# Reading substitutions in a minibinder for an Lsr2 family protein

The target is an Lsr2 family protein from Microbacteriaceae.

Target sequence: MARKVVTTLVDDIDGTQIEEGQGETVPFALDGVNYEIDLSDDNAAKLRTALEDYVDKGRRVGRATTGKGAPRRSAGSAPKQDLSAAREWLREHGHKVSERGRISADLLEEYRAATS

Starting binder: SEELRRELREYLRRFMAAFRRKYERFVALVREHAEQMRAALAEAAREGDRRRFREDTRMYGRRFRREIGRFRRSVRRLLRALRRFLRRLAAAQ

Predicted complex (target, then binder):
């Protein structure tokens, strides 16, 4: 007999357990860095209230990476020869990488970390 | 079965308490914004600043719309949780 079938969040500010439907994961960005934070309804409201004046007075620029969509990082500014080397390295290390097109920022970062 | 009915009653009690808390938070926030709007528009009017009056009207309109949207999404999340619970309860039979 199932007594409780609940996957719960924990509020990252105060450590309280969040029952399903009574909180959310809130994306935000500051200084060009993207974050996510798990918040109860109360703490999500506090965050939004604290930012309200800035949202109202701020100039919205482009489609923000703080939305619900997948974050996009632009890390594909490597020279073309570096891109070829990156694809080869990533394939050798078990990643499925196409021969053409964009390499994700995460994969490029892994390549650069390993080869620097 | 009686166990099933008890489990459902307990869940619905918690569900209603959660909804009430969301509703009370929403009402409190809307009241606070209404008070702020009243004060801001009154000041712009006293100073004869028609541009600021219009700008504040639009700004508070945006705040109300955001609060309504947030409340709707918050209730939707709670309803999804209820639906998942009911499905799990039905599957346990």
């Amino acid at each position: 007999m199932a007594r409780k079938v609940v996957t719960t969040l924990v509020d990252d500010i105060d450590g309280t357990q969040i029952e399903e439907g009574q909180g959310e994961t809130v994306p935000f960005a500051l200084d060009g860095v993207n974050y996510e934070i798990d918040l109860s309804d109360d703490n999500a409201a506090k965050l939004r209230t604290a930012l309200e004046d800035y949202v109202d007075k701020g100039r919205r620029v482009g489609r923000a990476t703080t939305g619900k969509g997948a974050p996009r990082r632009s890390a594909g500014s490597a020279p073309k020869q570096d891109l070829s080397a990156a694809r080869e390295w990533l394939r050798e290390h078990g990643h499925k990488v196409s021969e053409r097109g964009r390499i994700s920022a995460d994969l490029l970062e892994e390549y650069r970390a390993a080869t620097s | 079965s009686e166990e099933l009915r008890r489990e459902l009653r307990e869940y619905l009690r918690r569900f209603m308490a959660a909804f009430r808390r969301k509703y009370e938070r929403f009402v409190a926030l809307v009241r606070e914004h209404a008070e702020q709007m009243r004060a801001a528009l009154a000041e712009a009017a006293r100073e004869g600043d028609r541009r600021r009056f219009r700008e504040d009207t639009r700004m508070y309109g945006r705040r109300f719309r955001r609060e309504i949207g947030r409340f709707r999404r918050s209730v939707r999340r709670l309803l999804r949780a209820l639906r998942r619970f009911l499905r799990r309860l039905a599957a346990a039979q």

Every structure and binding outcome described here is computed rather than measured.

## 1. Arg66Phe and Arg77Lys

On the binder's second helix, Arg66 forms salt bridges with target Glu52 and Asp56, and Arg77 with target Glu24. Do Arg66Phe and Arg77Lys improve or spoil binding relative to the parent sequence, the best design so far?

They spoil predicted binding badly, leaving no reliable bound arrangement. Phenylalanine cannot form salt bridges and lysine has less reach than arginine, so either could be responsible.

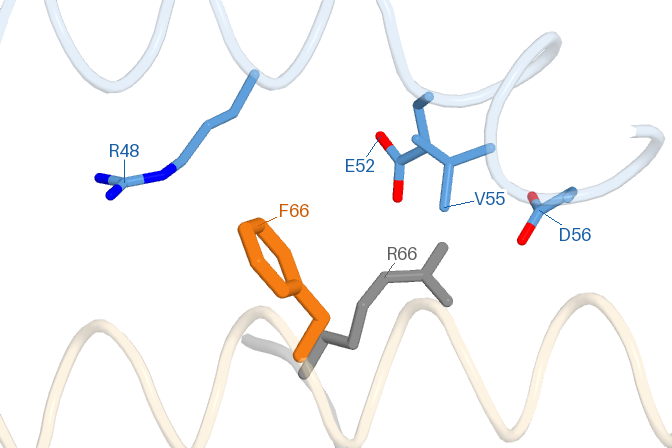
Arg66Phe overlaid on the parent's pose near target Glu52 and Asp56, with the old side chain gray, the new one orange and target residues blue. These views use one predicted model apiece and draw its polar contacts as dashes; the description keeps to bonds found in a majority of the models.

## 2. Arg66Gln and Ser74Ile

Binder Arg66 pairs with target Glu52 and Asp56, while Ser74, on the same helix, grazes target Gly21 and Asp41. Would Arg66Gln with Ser74Ile hurt binding?

Yes, predicted binding suffers greatly, and the binder's placement becomes uncertain. A neutral amide may be a poor replacement for the charge, or isoleucine may crowd the target.

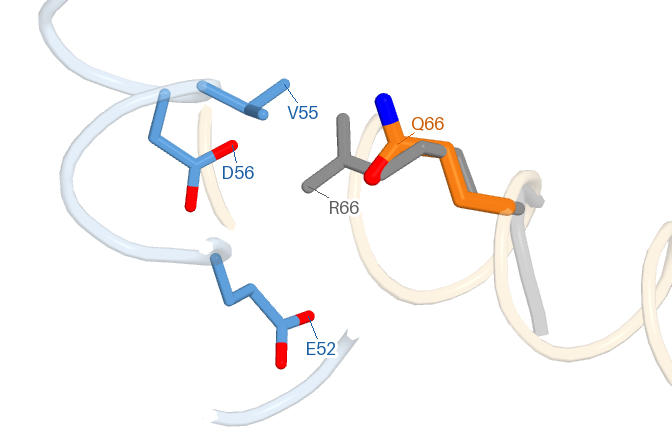
Arg66Gln overlaid on the parent's pose beside target Glu52, Val55 and Asp56.

## 3. Glu7Gln and Arg70Met

Binder Glu7, on the first helix, has no lasting target contact. Arg70 lies against target Arg48 despite their shared positive charge. Is the binder worse after Glu7Gln and Arg70Met?

Yes, it is predicted to bind worse. Met70 still rests on Arg48 without the repulsion, and binder Arg77 gains contact with target Gly21, so the contacts do not explain the decline.

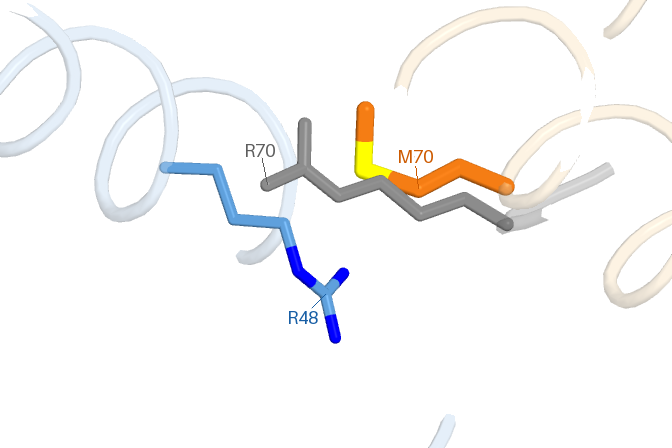
Arg70Met beside target Arg48.

## 4. Met59His and Ala81Tyr

Far apart on the second helix, binder Met59 touches target Asp56 and Ala81 touches target Glu20. Is binding preserved, improved or reduced following Met59His and Ala81Tyr?

It is sharply reduced in the prediction, with no dependable complex. Tyrosine may be too large beside the Glu20 loop, or histidine may fit less well than flexible methionine.

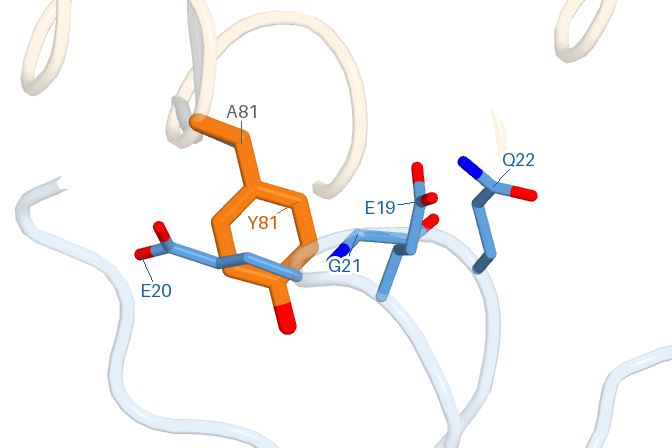
Ala81Tyr overlaid on the parent's pose near target Glu19 through Gln22.

## 5. Arg66Ser and Arg70Trp

Binder Arg66 bridges to target Glu52 and Asp56, and Arg70 leans on target Arg48. Do Arg66Ser and Arg70Trp tend to help or spoil binding?

They spoil it severely in the model, which cannot place the binder with confidence. Losing Arg66 is a recurring suspect, though tryptophan's bulk could contribute.

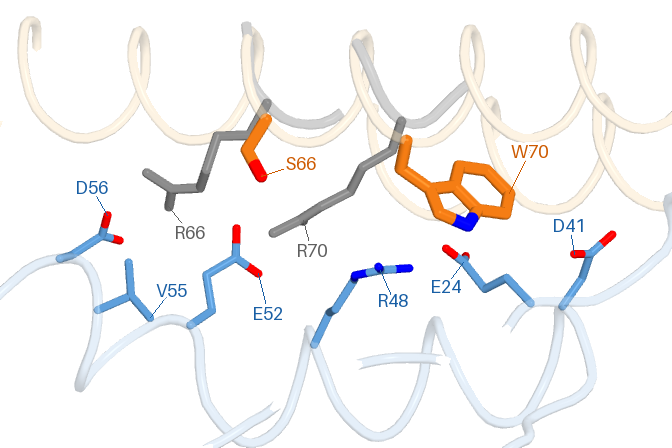
Arg66Ser and Arg70Trp overlaid on the parent's pose near target Arg48, Glu52 and Asp56.

## 6. His33Asn and Leu78Phe

Binder His33, on the first helix, hydrogen-bonds to target Glu52, and Leu78, on the second, sits against target Gly21. Before ordering His33Asn with Leu78Phe, should we expect harm?

Yes, computed binding falls steeply and no clear pose emerges. Asparagine may not reach Glu52, and a rigid ring may fit poorly against the backbone at Gly21.

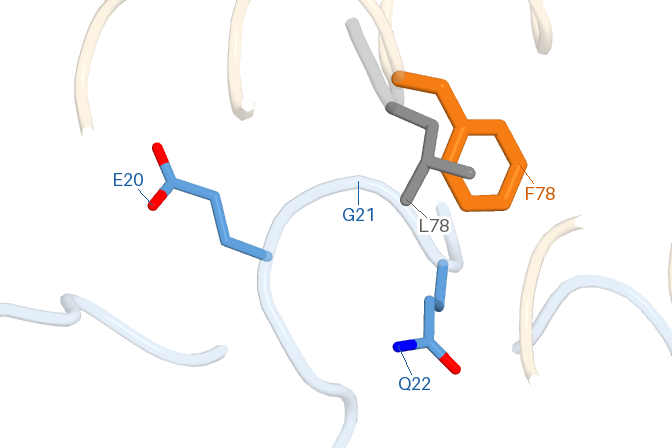
Leu78Phe overlaid on the parent's pose near target Glu20, Gly21 and Gln22.

## 7. Leu78Phe and Ala81Asp

Binder Leu78 and Ala81 meet the target loop at Gly21 and Glu20, respectively. Is a candidate with Leu78Phe and Ala81Asp worse than the parent sequence?

Yes, it is predicted to be far worse, with no trustworthy interface. Aspartate probably repels Glu20, although Leu78Phe is also shared with the previous candidate.

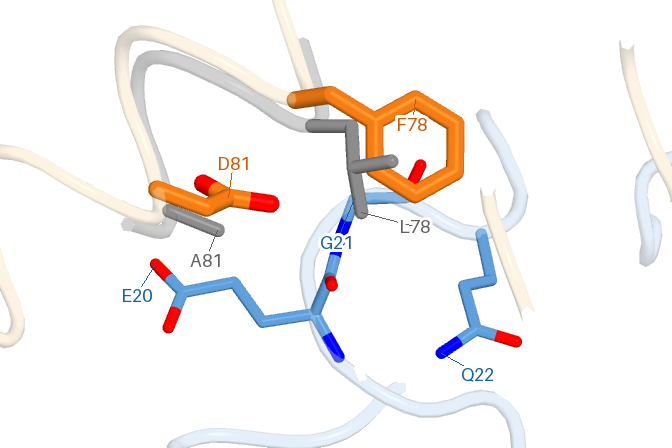
Leu78Phe and Ala81Asp overlaid on the parent's pose near target Glu20 and Gly21.

## 8. Tyr23Phe and Arg70Tyr

Binder Tyr23, on the first helix, makes no consistent target contact, while Arg70 rests on target Arg48. Do Tyr23Phe and Arg70Tyr preserve, improve or reduce binding?

They improve predicted binding, and this candidate becomes the parent sequence. Tyr70 lies against Arg48, and binder His33 now also packs against target Glu52. An aromatic ring can attract arginine's charge, which might explain why the methionine candidate fares differently. The tryptophan candidate also lacks Arg66, so it is no fair comparison. Tyr23Phe may contribute too.

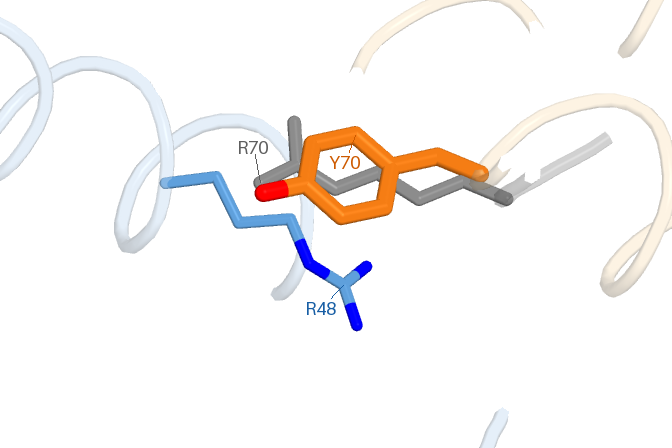
Arg70Tyr beside target Arg48.

## 9. Ser74Glu and Leu78Pro

Binder Ser74 brushes target Gly21 and Asp41, and Leu78 contacts that same glycine. Do Ser74Glu and Leu78Pro improve or spoil binding?

They are predicted to spoil it badly, leaving the pose unresolved. Proline probably disrupts the helix, and glutamate may be repelled by Asp41.

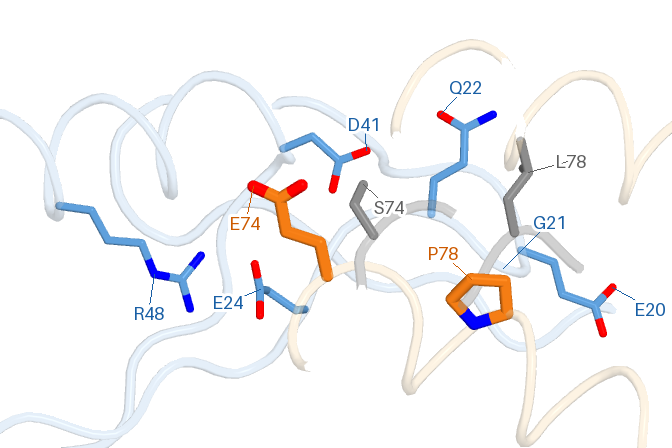
Ser74Glu and Leu78Pro near target Gly21, Glu24 and Asp41.

## 10. Arg77Ile and Leu78Tyr

Binder Arg77 pairs with target Glu24 and hydrogen-bonds to the backbone of target Gly23, while Leu78 touches target Gly21. Would Arg77Ile with Leu78Tyr hurt?

Yes, modelled binding suffers heavily, and no convincing complex forms. Isoleucine can make neither of arginine's polar interactions, and tyrosine may crowd the loop.

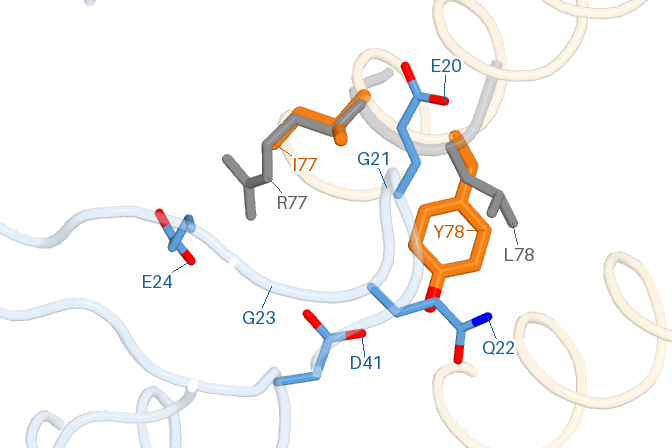
Arg77Ile and Leu78Tyr overlaid on the parent's pose near target Gly21, Gly23 and Glu24.

## 11. Tyr70Pro and Ala81Leu

Binder Tyr70 rests on target Arg48, and Ala81 on target Glu20. Is the binder worse after Tyr70Pro and Ala81Leu?

Yes, its predicted binding is far worse and its position uncertain. Proline removes the ring and likely distorts the helix, while leucine may need more room than position 81 offers.

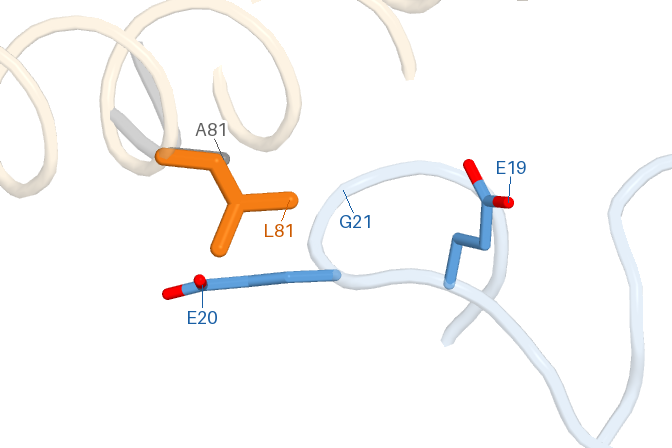
Ala81Leu overlaid on the parent's pose near target Glu19, Glu20 and Gly21.

## 12. Arg25His and His33Asn

On the first helix, binder Arg25 forms salt bridges with target Asp41 and Asp42, and His33 hydrogen-bonds to target Glu52. Is binding preserved, improved or reduced following Arg25His and His33Asn?

Predicted binding is reduced. His25 touches target Ala45 instead of the aspartates, and Asn33 loses hold of Glu52. The helix apparently gives up polar contacts for too little in return.

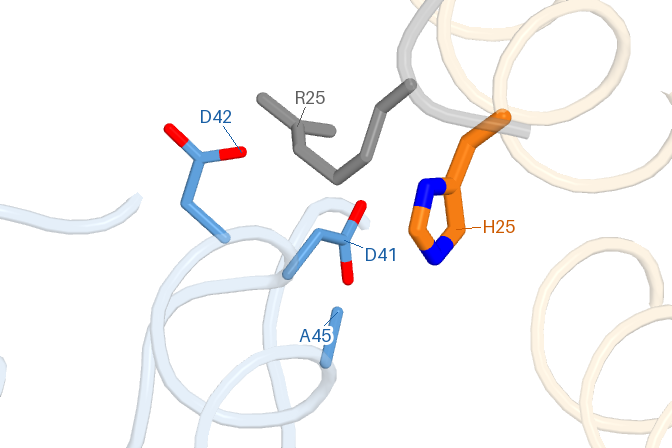
Arg25His near target Asp41, Asp42 and Ala45.

## 13. Arg25Lys and Arg66Gly

Binder Arg25 pairs with target Asp41 and Asp42, and in this parent Arg66 pairs with target Asp56. Do Arg25Lys and Arg66Gly help or spoil binding?

They spoil predicted binding severely, with no credible pose. Lysine keeps its position's charge, whereas glycine removes a salt bridge and may loosen the helix, but neither is tested alone.

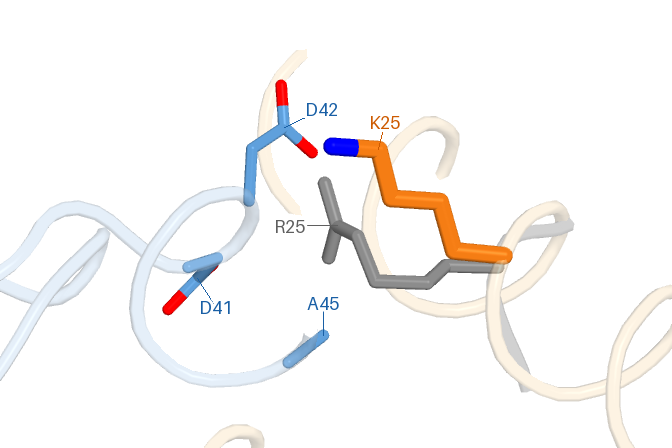
Arg25Lys overlaid on the parent's pose near target Asp41, Asp42 and Ala45.

## 14. Arg25Leu and His33Lys

Binder Arg25 engages target Asp41 and Asp42, and His33 hydrogen-bonds to target Glu52. Before ordering Arg25Leu with His33Lys, should we expect binding to suffer?

No, the pair is predicted to help, giving a new parent sequence. Leu25 nestles against target Asp41 and Ala45, and Lys33 forms a salt bridge with Glu52, although binder Leu78 loses contact with target Gly21. Nonpolar packing on alanine and the new charge pair plausibly outweigh the losses, in unknown shares.

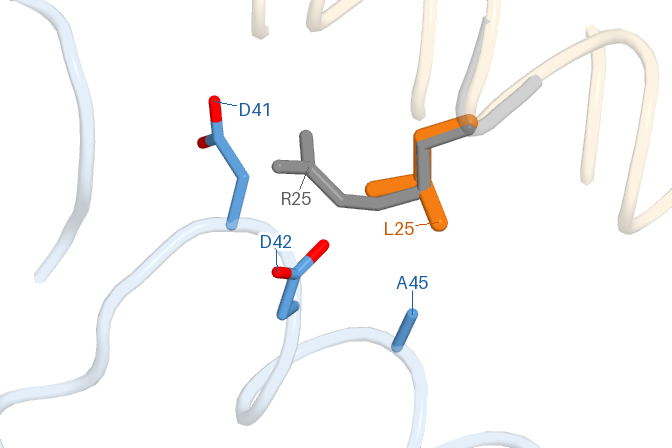
Arg25Leu near target Asp41, Asp42 and Ala45, with the old binder overlaid on the new pose.

## 15. Leu25Lys and Arg80Asn

Binder Leu25 lies against target Asp41 and Ala45, while Arg80 has no regular target partner. Do Leu25Lys and Arg80Asn make a worse binder?

Yes, predicted binding is worse. Lys25 gains a salt bridge to target Asp42 but loses leucine's packing. That suggests fit matters more than charge here, though removing Arg80 could also weaken long-range attraction to this acidic surface.

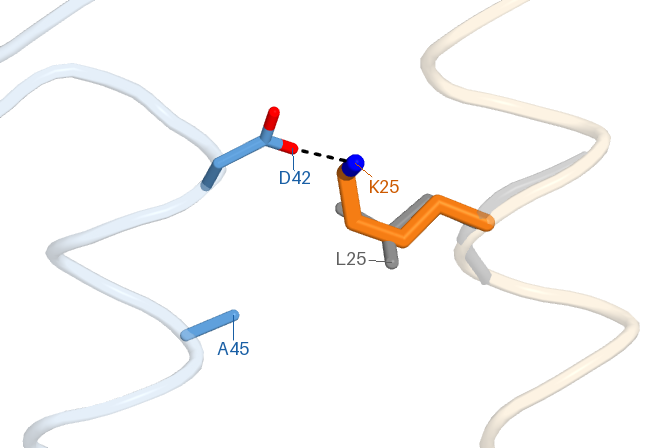
Leu25Lys near target Asp42 and Ala45, with the old binder overlaid on the new pose.

## 16. Phe23Tyr and Ala91Glu

Neither binder Phe23 nor Ala91, near the end of the second helix, steadily touches the target. Is binding preserved, improved or reduced following Phe23Tyr and Ala91Glu?

It is roughly preserved in the prediction, and the parent sequence stays. Neither new residue engages the target. Since restoring Tyr23 seems to cost little, Tyr70 is the likelier source of candidate 8's gain.

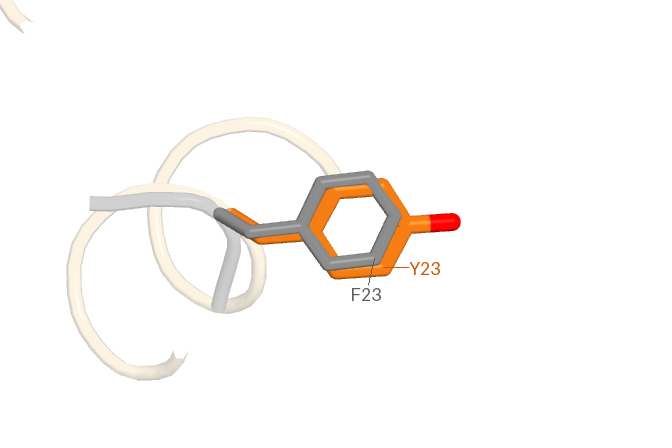
Phe23Tyr, with no target residue near enough to draw.

## 17. Lys22Arg and Arg77Phe

Binder Lys22 bonds to the target's Gly21 backbone and Asp41 side chain, and Arg77 to its Gly23 backbone and Glu24 side chain. Do Lys22Arg and Arg77Phe improve or spoil binding?

They spoil predicted binding greatly, and the pose shifts. Arg22 merely rests on Asp41, Phe77 skims Gly23, and binder Ala18, Arg21 and Ala81 lose their contacts with the target loop. The missing hydrogen bonds and salt bridges probably hold the binder in register in the parent.

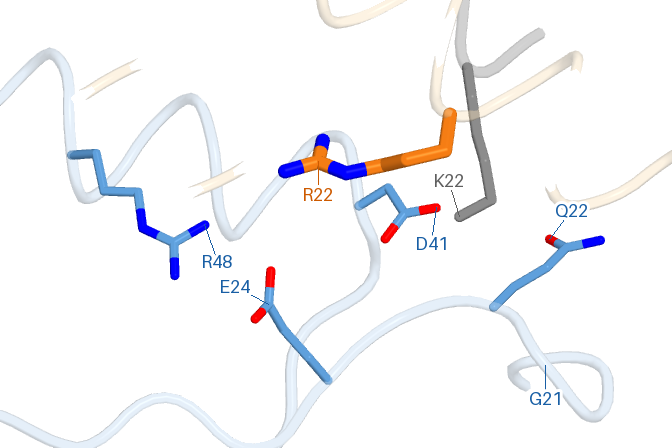
Lys22Arg near target Gly21, Gln22 and Asp41.

## 18. Arg21His and Phe53Tyr

Binder Arg21 hydrogen-bonds to target Gln22, while Phe53, on the second helix, has no stable target contact. Would Arg21His with Phe53Tyr hurt binding?

No, they improve predicted binding, and both are kept. The pose shifts and His21 hydrogen-bonds to target Asp42, while Tyr53 stays out of the interface. The new bond may seat the binder better, but an indirect effect of Tyr53 remains possible.

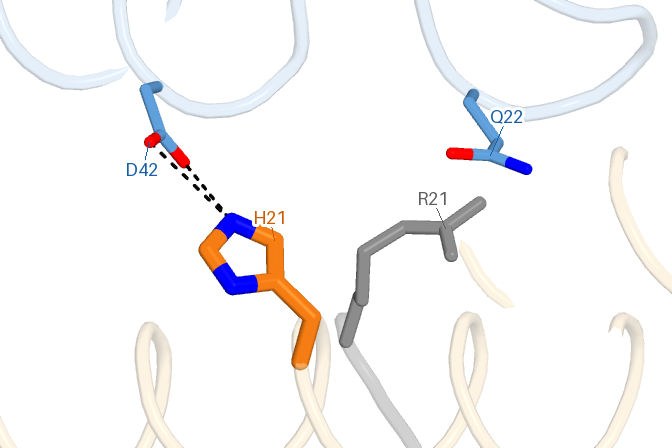
Arg21His near target Gln22 and Asp42.

## What the predictions favor

Candidate 18 is the best overall, with far better predicted binding than the starting design. It carries Arg21His, Tyr23Phe, Arg25Leu, His33Lys, Phe53Tyr and Arg70Tyr.

Final binder: SEELRRELREYLRRFMAAFRHKFELFVALVREKAEQMRAALAEAAREGDRRRYREDTRMYGRRFRREIGYFRRSVRRLLRALRRFLRRLAAAQ

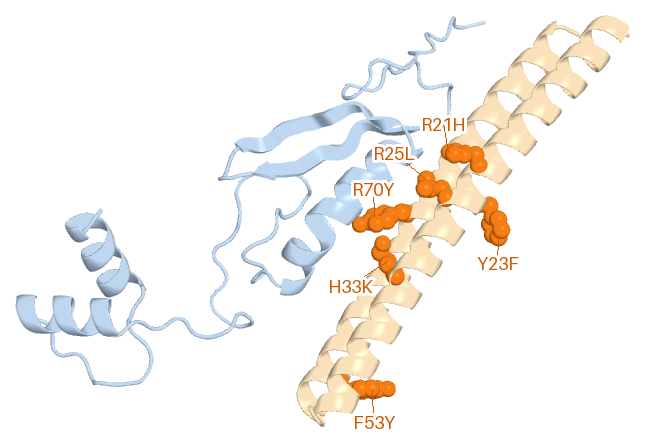
The final complex, with the target pale blue, the binder pale orange and side chains changed from the start as orange spheres.

The predictions favor long, positive side chains facing the target's acids. Binder Lys22 pairs with target Asp41, Lys33 with Glu52, Arg77 with Glu24 and Arg84 with Glu20. Binder Arg62, Arg63 and Arg66 converge on target Asp56, with Arg63 also reaching Glu52 and Asp53.

Positive charge is not favored everywhere. The best binder has tyrosine at 70 against target Arg48, leucine at 25 against target Asp41 and Ala45, and a hydrogen-bonding histidine at 21 facing target Asp42. Small alanines at binder positions 18 and 81 sit close to the target loop.

The predictions argue against removing binder Arg66 or Arg77, putting aromatic rings at 78 or bulk at 81, adding acids at 74 or 81, and placing proline in the second helix. Because every candidate changes two residues, these preferences for individual positions remain inferences.